Student: The target is a DUF3617 domain-containing protein from Halomonas chromatireducens: MPFRSLLAATVLMLPLTAVAESPNIVPGQWQFTSTTSVEGDMPIPDQTESHQECIVQGDLDDADFQFLEVEEGCELLEHNVSADGVDYKMVCHADGGQADIDGRMDFLGERVEGSVNIQTDSPMGEMTMNTTIEGERLGDC

The starting binder is a nanobody, numbered sequentially along its chain: EVQLVESGGGVVQPGGSLRLSCVASRISFSFYFMAWYRQTPGNQRDWLATIFQYGGAGYADSVKGRFTVSRDNAKNTVYLQMNSLRPEDTALYYCRDFIFGYWGQGTLVTVSS

Computed backbone of the complex, before any changes:
């Protein structure tokens, strides 16, 4: 076998280094549960909510999981996106107030686990908000 | 500037109903939740209800079953539907945003026979 045939096969693999991986999430019917706690000068009881949604493969093929939306008045300081999860840090400003946002989500195939911490400092005082997020695949839609 | 504006307060008879509105001019609801409080003279503001980012709600025992909180995200508006009003519900009603902790100016509800 000529040595040149082996080199041609190797050269054809160069474009593969730029391919982003899909998130490790199995499509199906999902249930998400979030629990939020608030610490500050006027606390509330811990709040829990749940909802279900159907996640289809098209949702996962979209780039939305790889690019975080940034609200007006906010700046994304850093983010890391991979098949196994997302983590990010963001800062938001409004009229002398600042919110520091630290978020993460772990993609575990048929489960997700995540949290969002928000620390605020404003003319209204300091406040800390923590949300924990758990998702579980229930089956096919 | 963050701005919360309550409206819909007024005078009603016992057993009546009112719907309050809270319009948020600059804050997206996607990163926080909103709450309703009320205050009588000489007292601290009392928590009444919280609405979550995705529409779930929590209520204080004193209003559970009579008050309902809801949201229209397209209008940046939170509502408090108050039914079966009692004289004890007479207060200044506030909404609050928990991202920056801002309060509205309040809307007065008076329940009197």
């Amino acid at each position: 076998m000529p040595f040149r045939s082996l080199l041609a096969a190797t050269v054809l693999m160069l474009p593969l280094t730029a391919v982003a991986e899909s998130p490790n999430i199995v499509p199906g019917q999902w249930q998400f549960t979030s629990t939020t706690s608030v610490e500050g000068d006027m606390p509330i009881p811990d709040q829990t909510e749940s909802h279900q949604e159907c996640i289809v493969q098209g949702d996962l093929d979209d780039a939305d999981f790889q690019f975080l939306e940034v609200e007006e008045g906010c700046e994304l300081l850093e983010h890391n996106v991979s098949a196994d999860g997302v983590d990010y840090k963001m800062v938001c400003h409004a009229d002398g107030g600042q919110a520091d946002i630290d978020g993460r989500m772990d993609f575990l195939g048929e489960r997700v686990e995540g949290s969002v911490n928000i620390q605020t400092d404003s003319p209204m005082g300091e406040m800390t908000m923590n949300t924990t997020i758990e998702g579980e695949r229930l089956g096919d839609c | 500037e963050v701005q919360l504006v309550e409206s819909g307060g007024g005078v009603v008879q016992p057993g009546g109903s009112l719907r309050l509105s809270c319009v948020a001019s600059r804050i997206s609801f996607s990163f926080y939740f909103m709450a309703w409080y009320r205050q009588t003279p000489g007292n601290q503001r009392d928590w009444l209800a919280t609405i979550f980012q995705y529409g779930g709600a929590g209520y204080a025992d004193s209003v559970k079953g009579r008050f309902t909180v809801s949201r229209d995200n397209a209008k940046n508006t939170v509502y408090l539907q108050m039914n079966s009003l009692r004289p004890e519900d007479t207060a200044l009603y506030y909404c609050r945003d928990f991202i920056f902790g801002y309060w509205g100016q309040g809307t007065l509800v008076t329940v009197s026979s």

Where do they meet?

Tutor: The binder lies across target strands and loops, meeting hydrophobic M42, I44, M124 and M129 and acidic D41, E49, E71 and D95. All structures and outcomes here are computed, not measured. Each round makes substitutions in the binder and is compared with the running best.

Student: Round one is Q53S in CDR2, where the glutamine has no stable contact. What happens?

Tutor: Predicted affinity increases, and Q53S is kept. The serine makes no stable contact either. Binder S28 and S30 gain hydrogen bonds to target D95, so the benefit may be indirect.

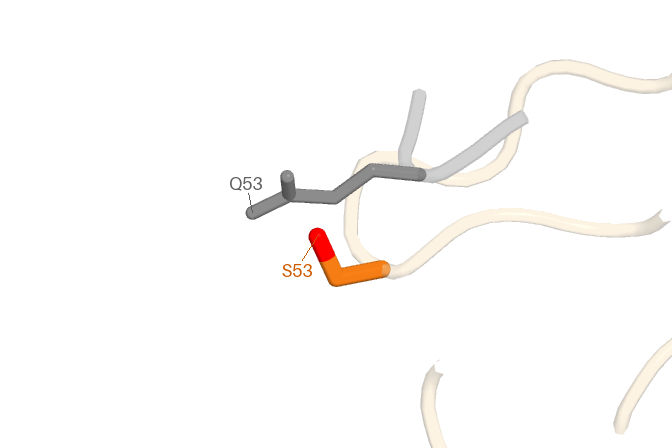
Q53S, with the old side chain gray and the new orange; target residues, blue in close-ups, are too distant to appear. Only one of the repeated predictions is pictured each time, with dashes for its possible hydrogen bonds; only those that persist from model to model count as bonds in the text.

Student: Next come G58A in CDR2 and Y102F in CDR3. The glycine grazes target Q47; the tyrosine hydrogen-bonds to target D95's backbone and rests against M124.

Tutor: Predicted binding is much weaker. The pose shifts, A58 still grazes target Q47, and F102 contacts D95 and M124 without the hydrogen bond. The missing hydroxyl may matter, but neither substitution is isolated.

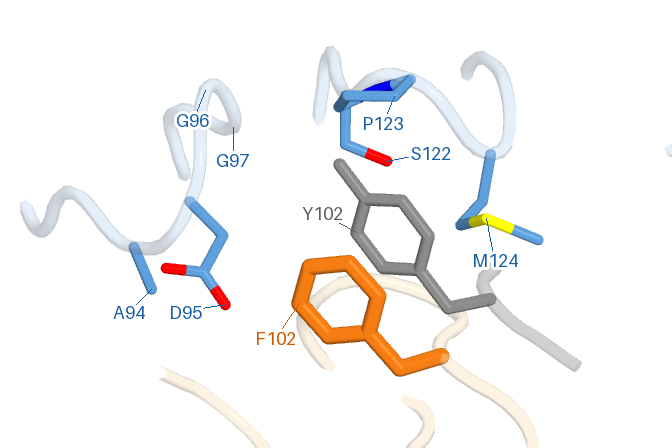
Y102F beside target A94, D95 and M124.

Student: What about F31I in CDR1, where the phenylalanine has no lasting contact?

Tutor: It is inferior by the score. I31 finds no partner, while binder R26 and S28 lose their links to target D95. Perhaps the loop settles differently.

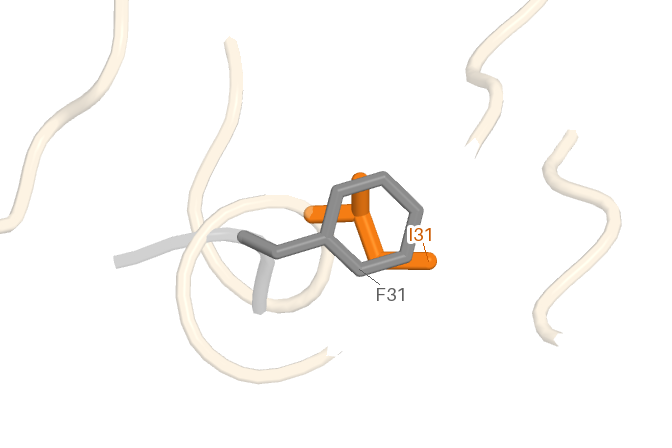
F31I, with no target residue close enough to draw.

Student: And I99V with G101R in CDR3? The isoleucine lies against target I118, T120 and M129, its backbone hydrogen-bonding to T120. The glycine brushes M124.

Tutor: The pair is far less likely to bind, by the model, and has no reliable pose. Arginine might crowd the loop, or valine fill too little space.

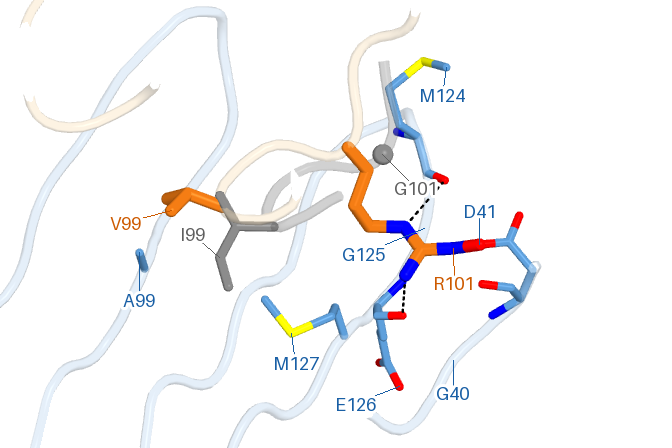
I99V and G101R near target A99, M124 and M127.

Student: Round five pairs G58N with F98L in CDR3. The glycine skims target Q47, and the phenylalanine presses against V38 and I44.

Tutor: This is expected to enhance affinity, and both join the running best. N58 lies against target Q47 and hydrogen-bonds to T48's backbone, while L98 only brushes I44, M127 and M129. An amide plausibly suits that polar strand, but contacts elsewhere change too, and neither substitution can claim the credit alone.

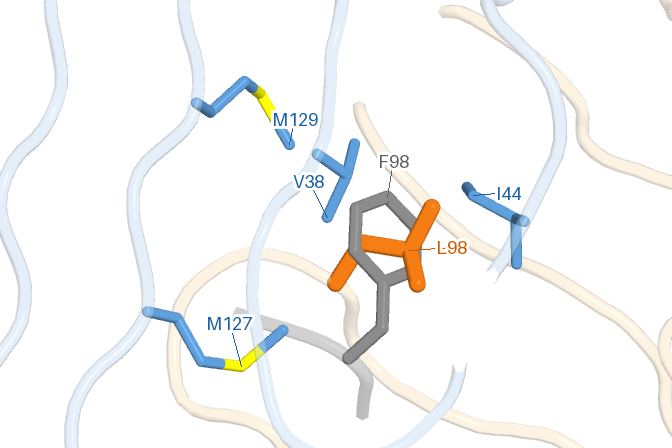
F98L among target V38, I44, M127 and M129.

Student: How does R96I fare? This CDR3 arginine forms a salt bridge with target D41.

Tutor: Predicted affinity decreases. I96 meets target M42 instead, and that hydrophobic contact apparently cannot replace the charge pair.

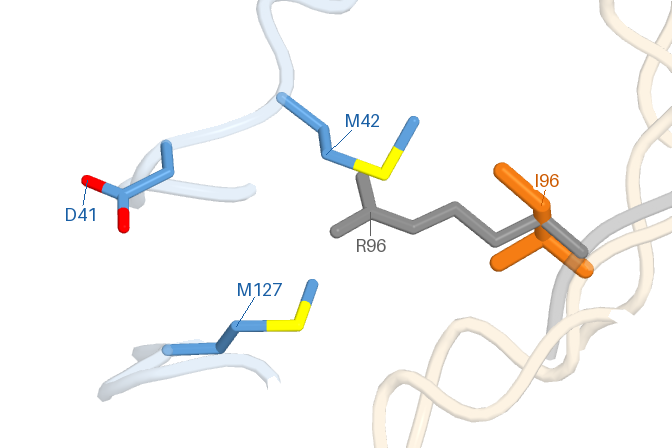
R96I near target D41, M42 and M127.

Student: Then R96L with I99P? The arginine pairs with target D41; the isoleucine touches I118 and M129 and bonds to T120 through its backbone.

Tutor: Predicted binding is weaker. L96 just reaches target M42, and P99 keeps the backbone bond but loses the packing. Either the lost charge or the lost packing could be responsible.

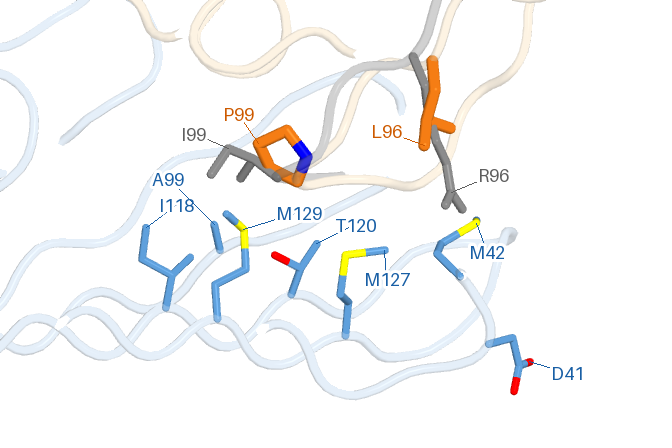
R96L and I99P with target D41, M42, I118 and T120.

Student: Next are N58Y and G101T. The asparagine contacts target Q47 and T48's backbone; the glycine lightly touches M124 and M127.

Tutor: They are far inferior by the score, with no dependable pose to inspect. Both replacements for G101 coincide with that result, suggesting little room there, though each has a companion substitution.

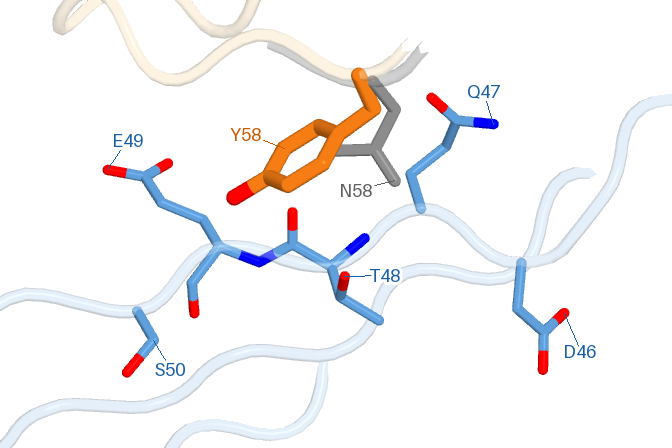
N58Y near target Q47, T48 and E49.

Student: What of F29Y in CDR1 with F100P in CDR3? F29 nestles against target C74, C92, I101 and I118. F100 covers C92, A94, G97 to A99 and T120, with a backbone hydrogen bond to S122.

Tutor: Predicted affinity decreases sharply, and the model cannot place the binder confidently. Proline removes a broad ring and the backbone NH, while tyrosine brings a hydroxyl to a hydrophobic patch. Either could be costly.

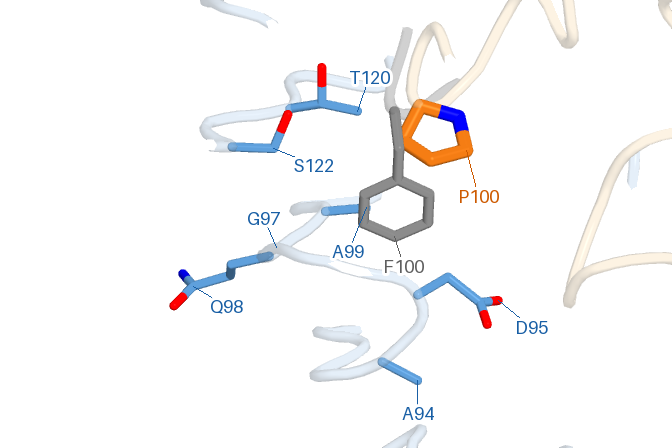
F100P near target A94, A99, T120 and S122.

Student: Round ten makes F52N and Y54R in CDR2. The phenylalanine rests on target T36, Q47 and E49, and the tyrosine grazes E49.

Tutor: The design is more likely to bind, by the model, and becomes the running best. N52 hydrogen-bonds to target E49, while R54 forms a salt bridge with it and lies against H51. A donor and a positive charge probably suit this carboxylate better than aromatic rings do.

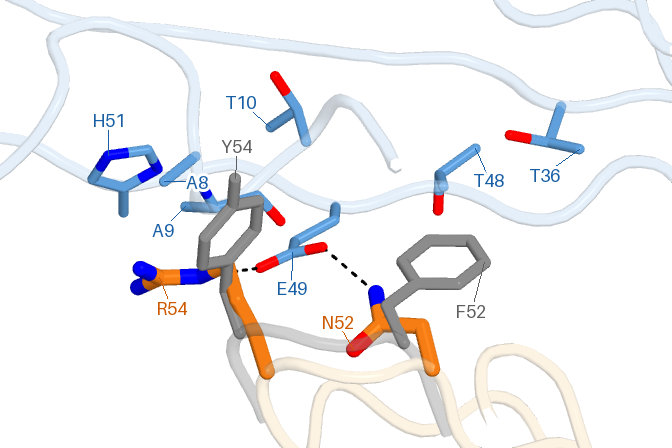
F52N and Y54R around target T36, E49 and H51.

Student: And R54G with N58D? The arginine engages target E49 and H51, the asparagine Q47 and T48's backbone.

Tutor: That is expected to reduce affinity. G54 has no stable contact, and D58 stays against target Q47 without the hydrogen bond. Adding negative charge near an acidic surface may compound those losses.

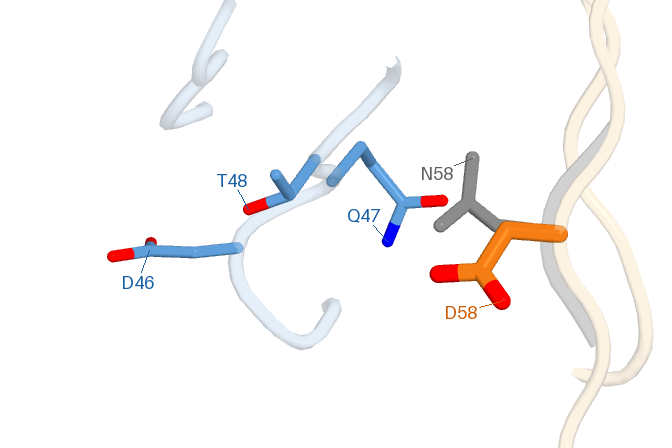
N58D beside target D46, Q47 and T48.

Student: What does N52A do? The asparagine hydrogen-bonds to target E49.

Tutor: Predicted binding weakens. A52 merely brushes target Q47 and E49, and binder R54 loses its salt bridge too. This suggests that N52 both bonds to the glutamate and helps position the arginine.

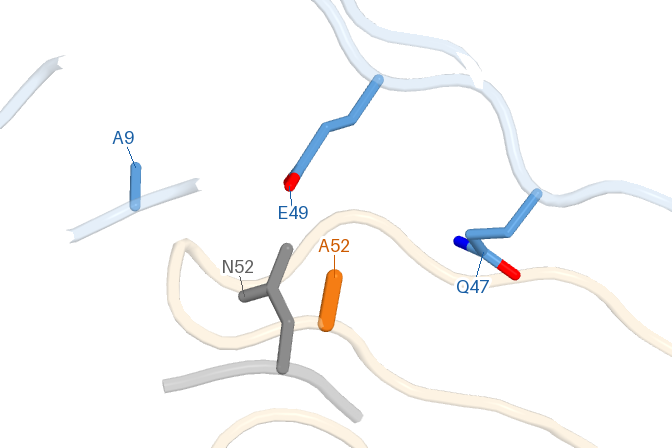
N52A near target Q47 and E49.

Student: Now R54F and L98S. The arginine contacts target E49 and H51; the leucine skims V38, I44, M127 and M129.

Tutor: The variant is much less likely to bind, by the model. The pose moves, F54 meets target M1, S5 and L6, and S98 only grazes M127 and M129. Losing the salt bridge and putting a polar group beside hydrophobic residues may both contribute.

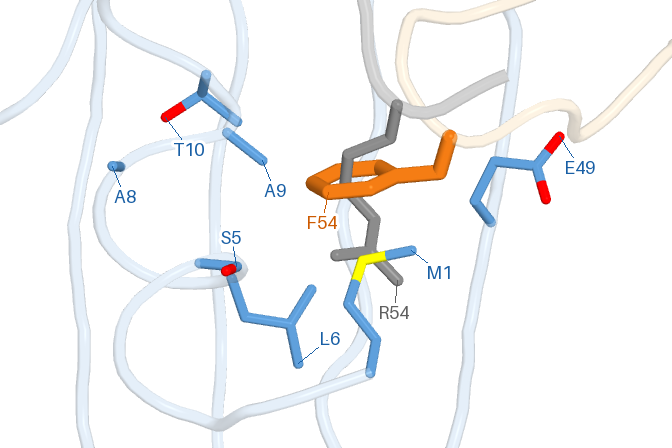
R54F with target M1, S5, L6 and E49.

Student: How about F29I with R96Y? The phenylalanine sits against target C92, I101 and I118, and the arginine pairs with D41 and touches M127.

Tutor: They are inferior by the score. I29 has no lasting contact, and Y96 scarcely reaches target M42. The D41 salt bridge is gone again, and isoleucine may be too short for the ring's patch.

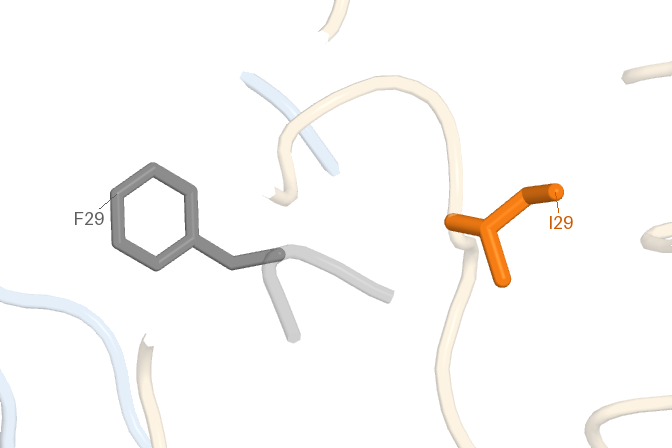
F29I, with no target residue within drawing range.

Student: And S30R in CDR1, where the serine now has no stable contact?

Tutor: Predicted affinity is essentially unchanged, so the running best stays. R30 finds no partner, and binder F29 loses target I101 and I118 without evident cost.

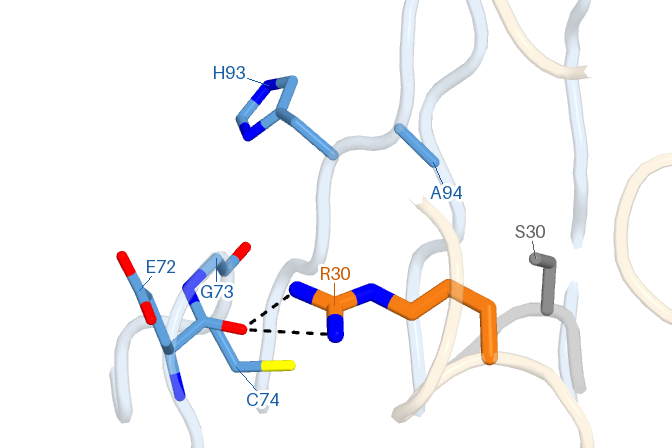
S30R near target E72, C74 and H93.

Student: Next is F29L with T50L in CDR2. The phenylalanine touches target C92, I101 and I118; the threonine lies against Q47 and hydrogen-bonds to it.

Tutor: This is expected to reduce affinity greatly. L29 makes no steady contact, L50 touches target Q47 without bonding, and binder R26 and Y32 lose target D95 and E71 respectively. A loosened CDR1 and the missing hydroxyl are both plausible causes.

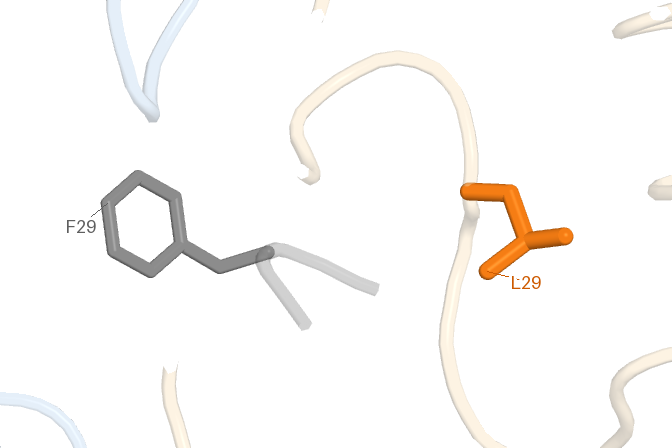
F29L, with no target residue near enough to show.

Student: What about F31I on the present running best? The phenylalanine still lacks a stable contact.

Tutor: It is about level by the score and is not kept. I31 now touches target E71, as does binder S28, while binder F29 loses target C92 and I101. Gains may offset losses; compared with round three, this shows how an outcome can depend on the surrounding design.

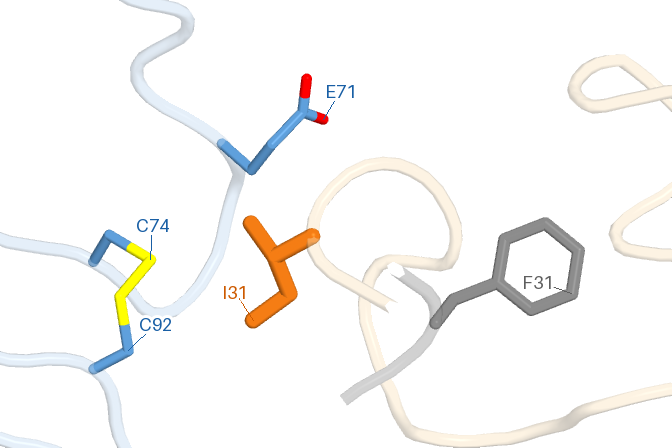
F31I near target E71, C74 and C92.

Student: Which design is best overall?

Tutor: The one from round ten, carrying F52N, Q53S, Y54R, G58N and F98L. Its predicted binding is much stronger than the start's, and its modelled interface is confident.

Its sequence is: EVQLVESGGGVVQPGGSLRLSCVASRISFSFYFMAWYRQTPGNQRDWLATINSRGGANYADSVKGRFTVSRDNAKNTVYLQMNSLRPEDTALYYCRDLIFGYWGQGTLVTVSS

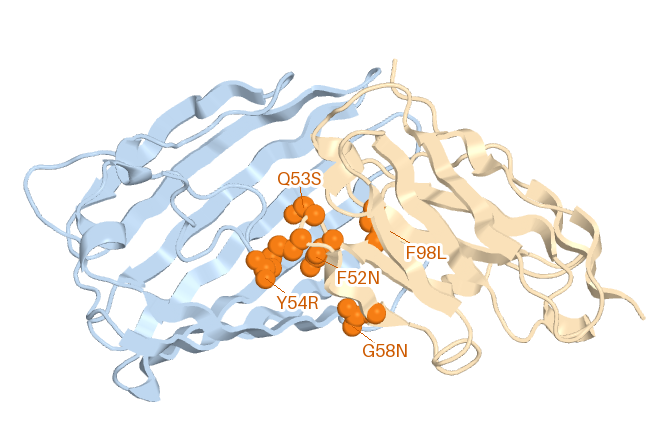
The final complex, target pale blue and binder pale orange, with side chains that differ from the start as orange spheres.

Student: So what does this target want from a binder?

Tutor: The predictions favor polar and positive partners for its polar residues. Binder N52 and R54 meet target E49, binder T50 and N58 meet the Q47–T48 stretch, and binder R96 pairs with target D41. Binder R26 and Y102 hold the target's D95 loop, and binder Y32 bonds to target E71.

They also favor hydrophobic cover: binder F29 near target C92 and I118, binder F100 over target A94 and A99, and framework Y37, W47 and W103 along target M42 to P45. Binder I99 and F100 add backbone hydrogen bonds.

The clearest things to avoid, each tried alone, are trading R96's charge for a hydrophobic side chain and removing N52's amide. Replacing F29, I99, F100 or G101, or losing the hydroxyl of T50 or Y102, also looks unfavorable, though that evidence comes only from paired substitutions.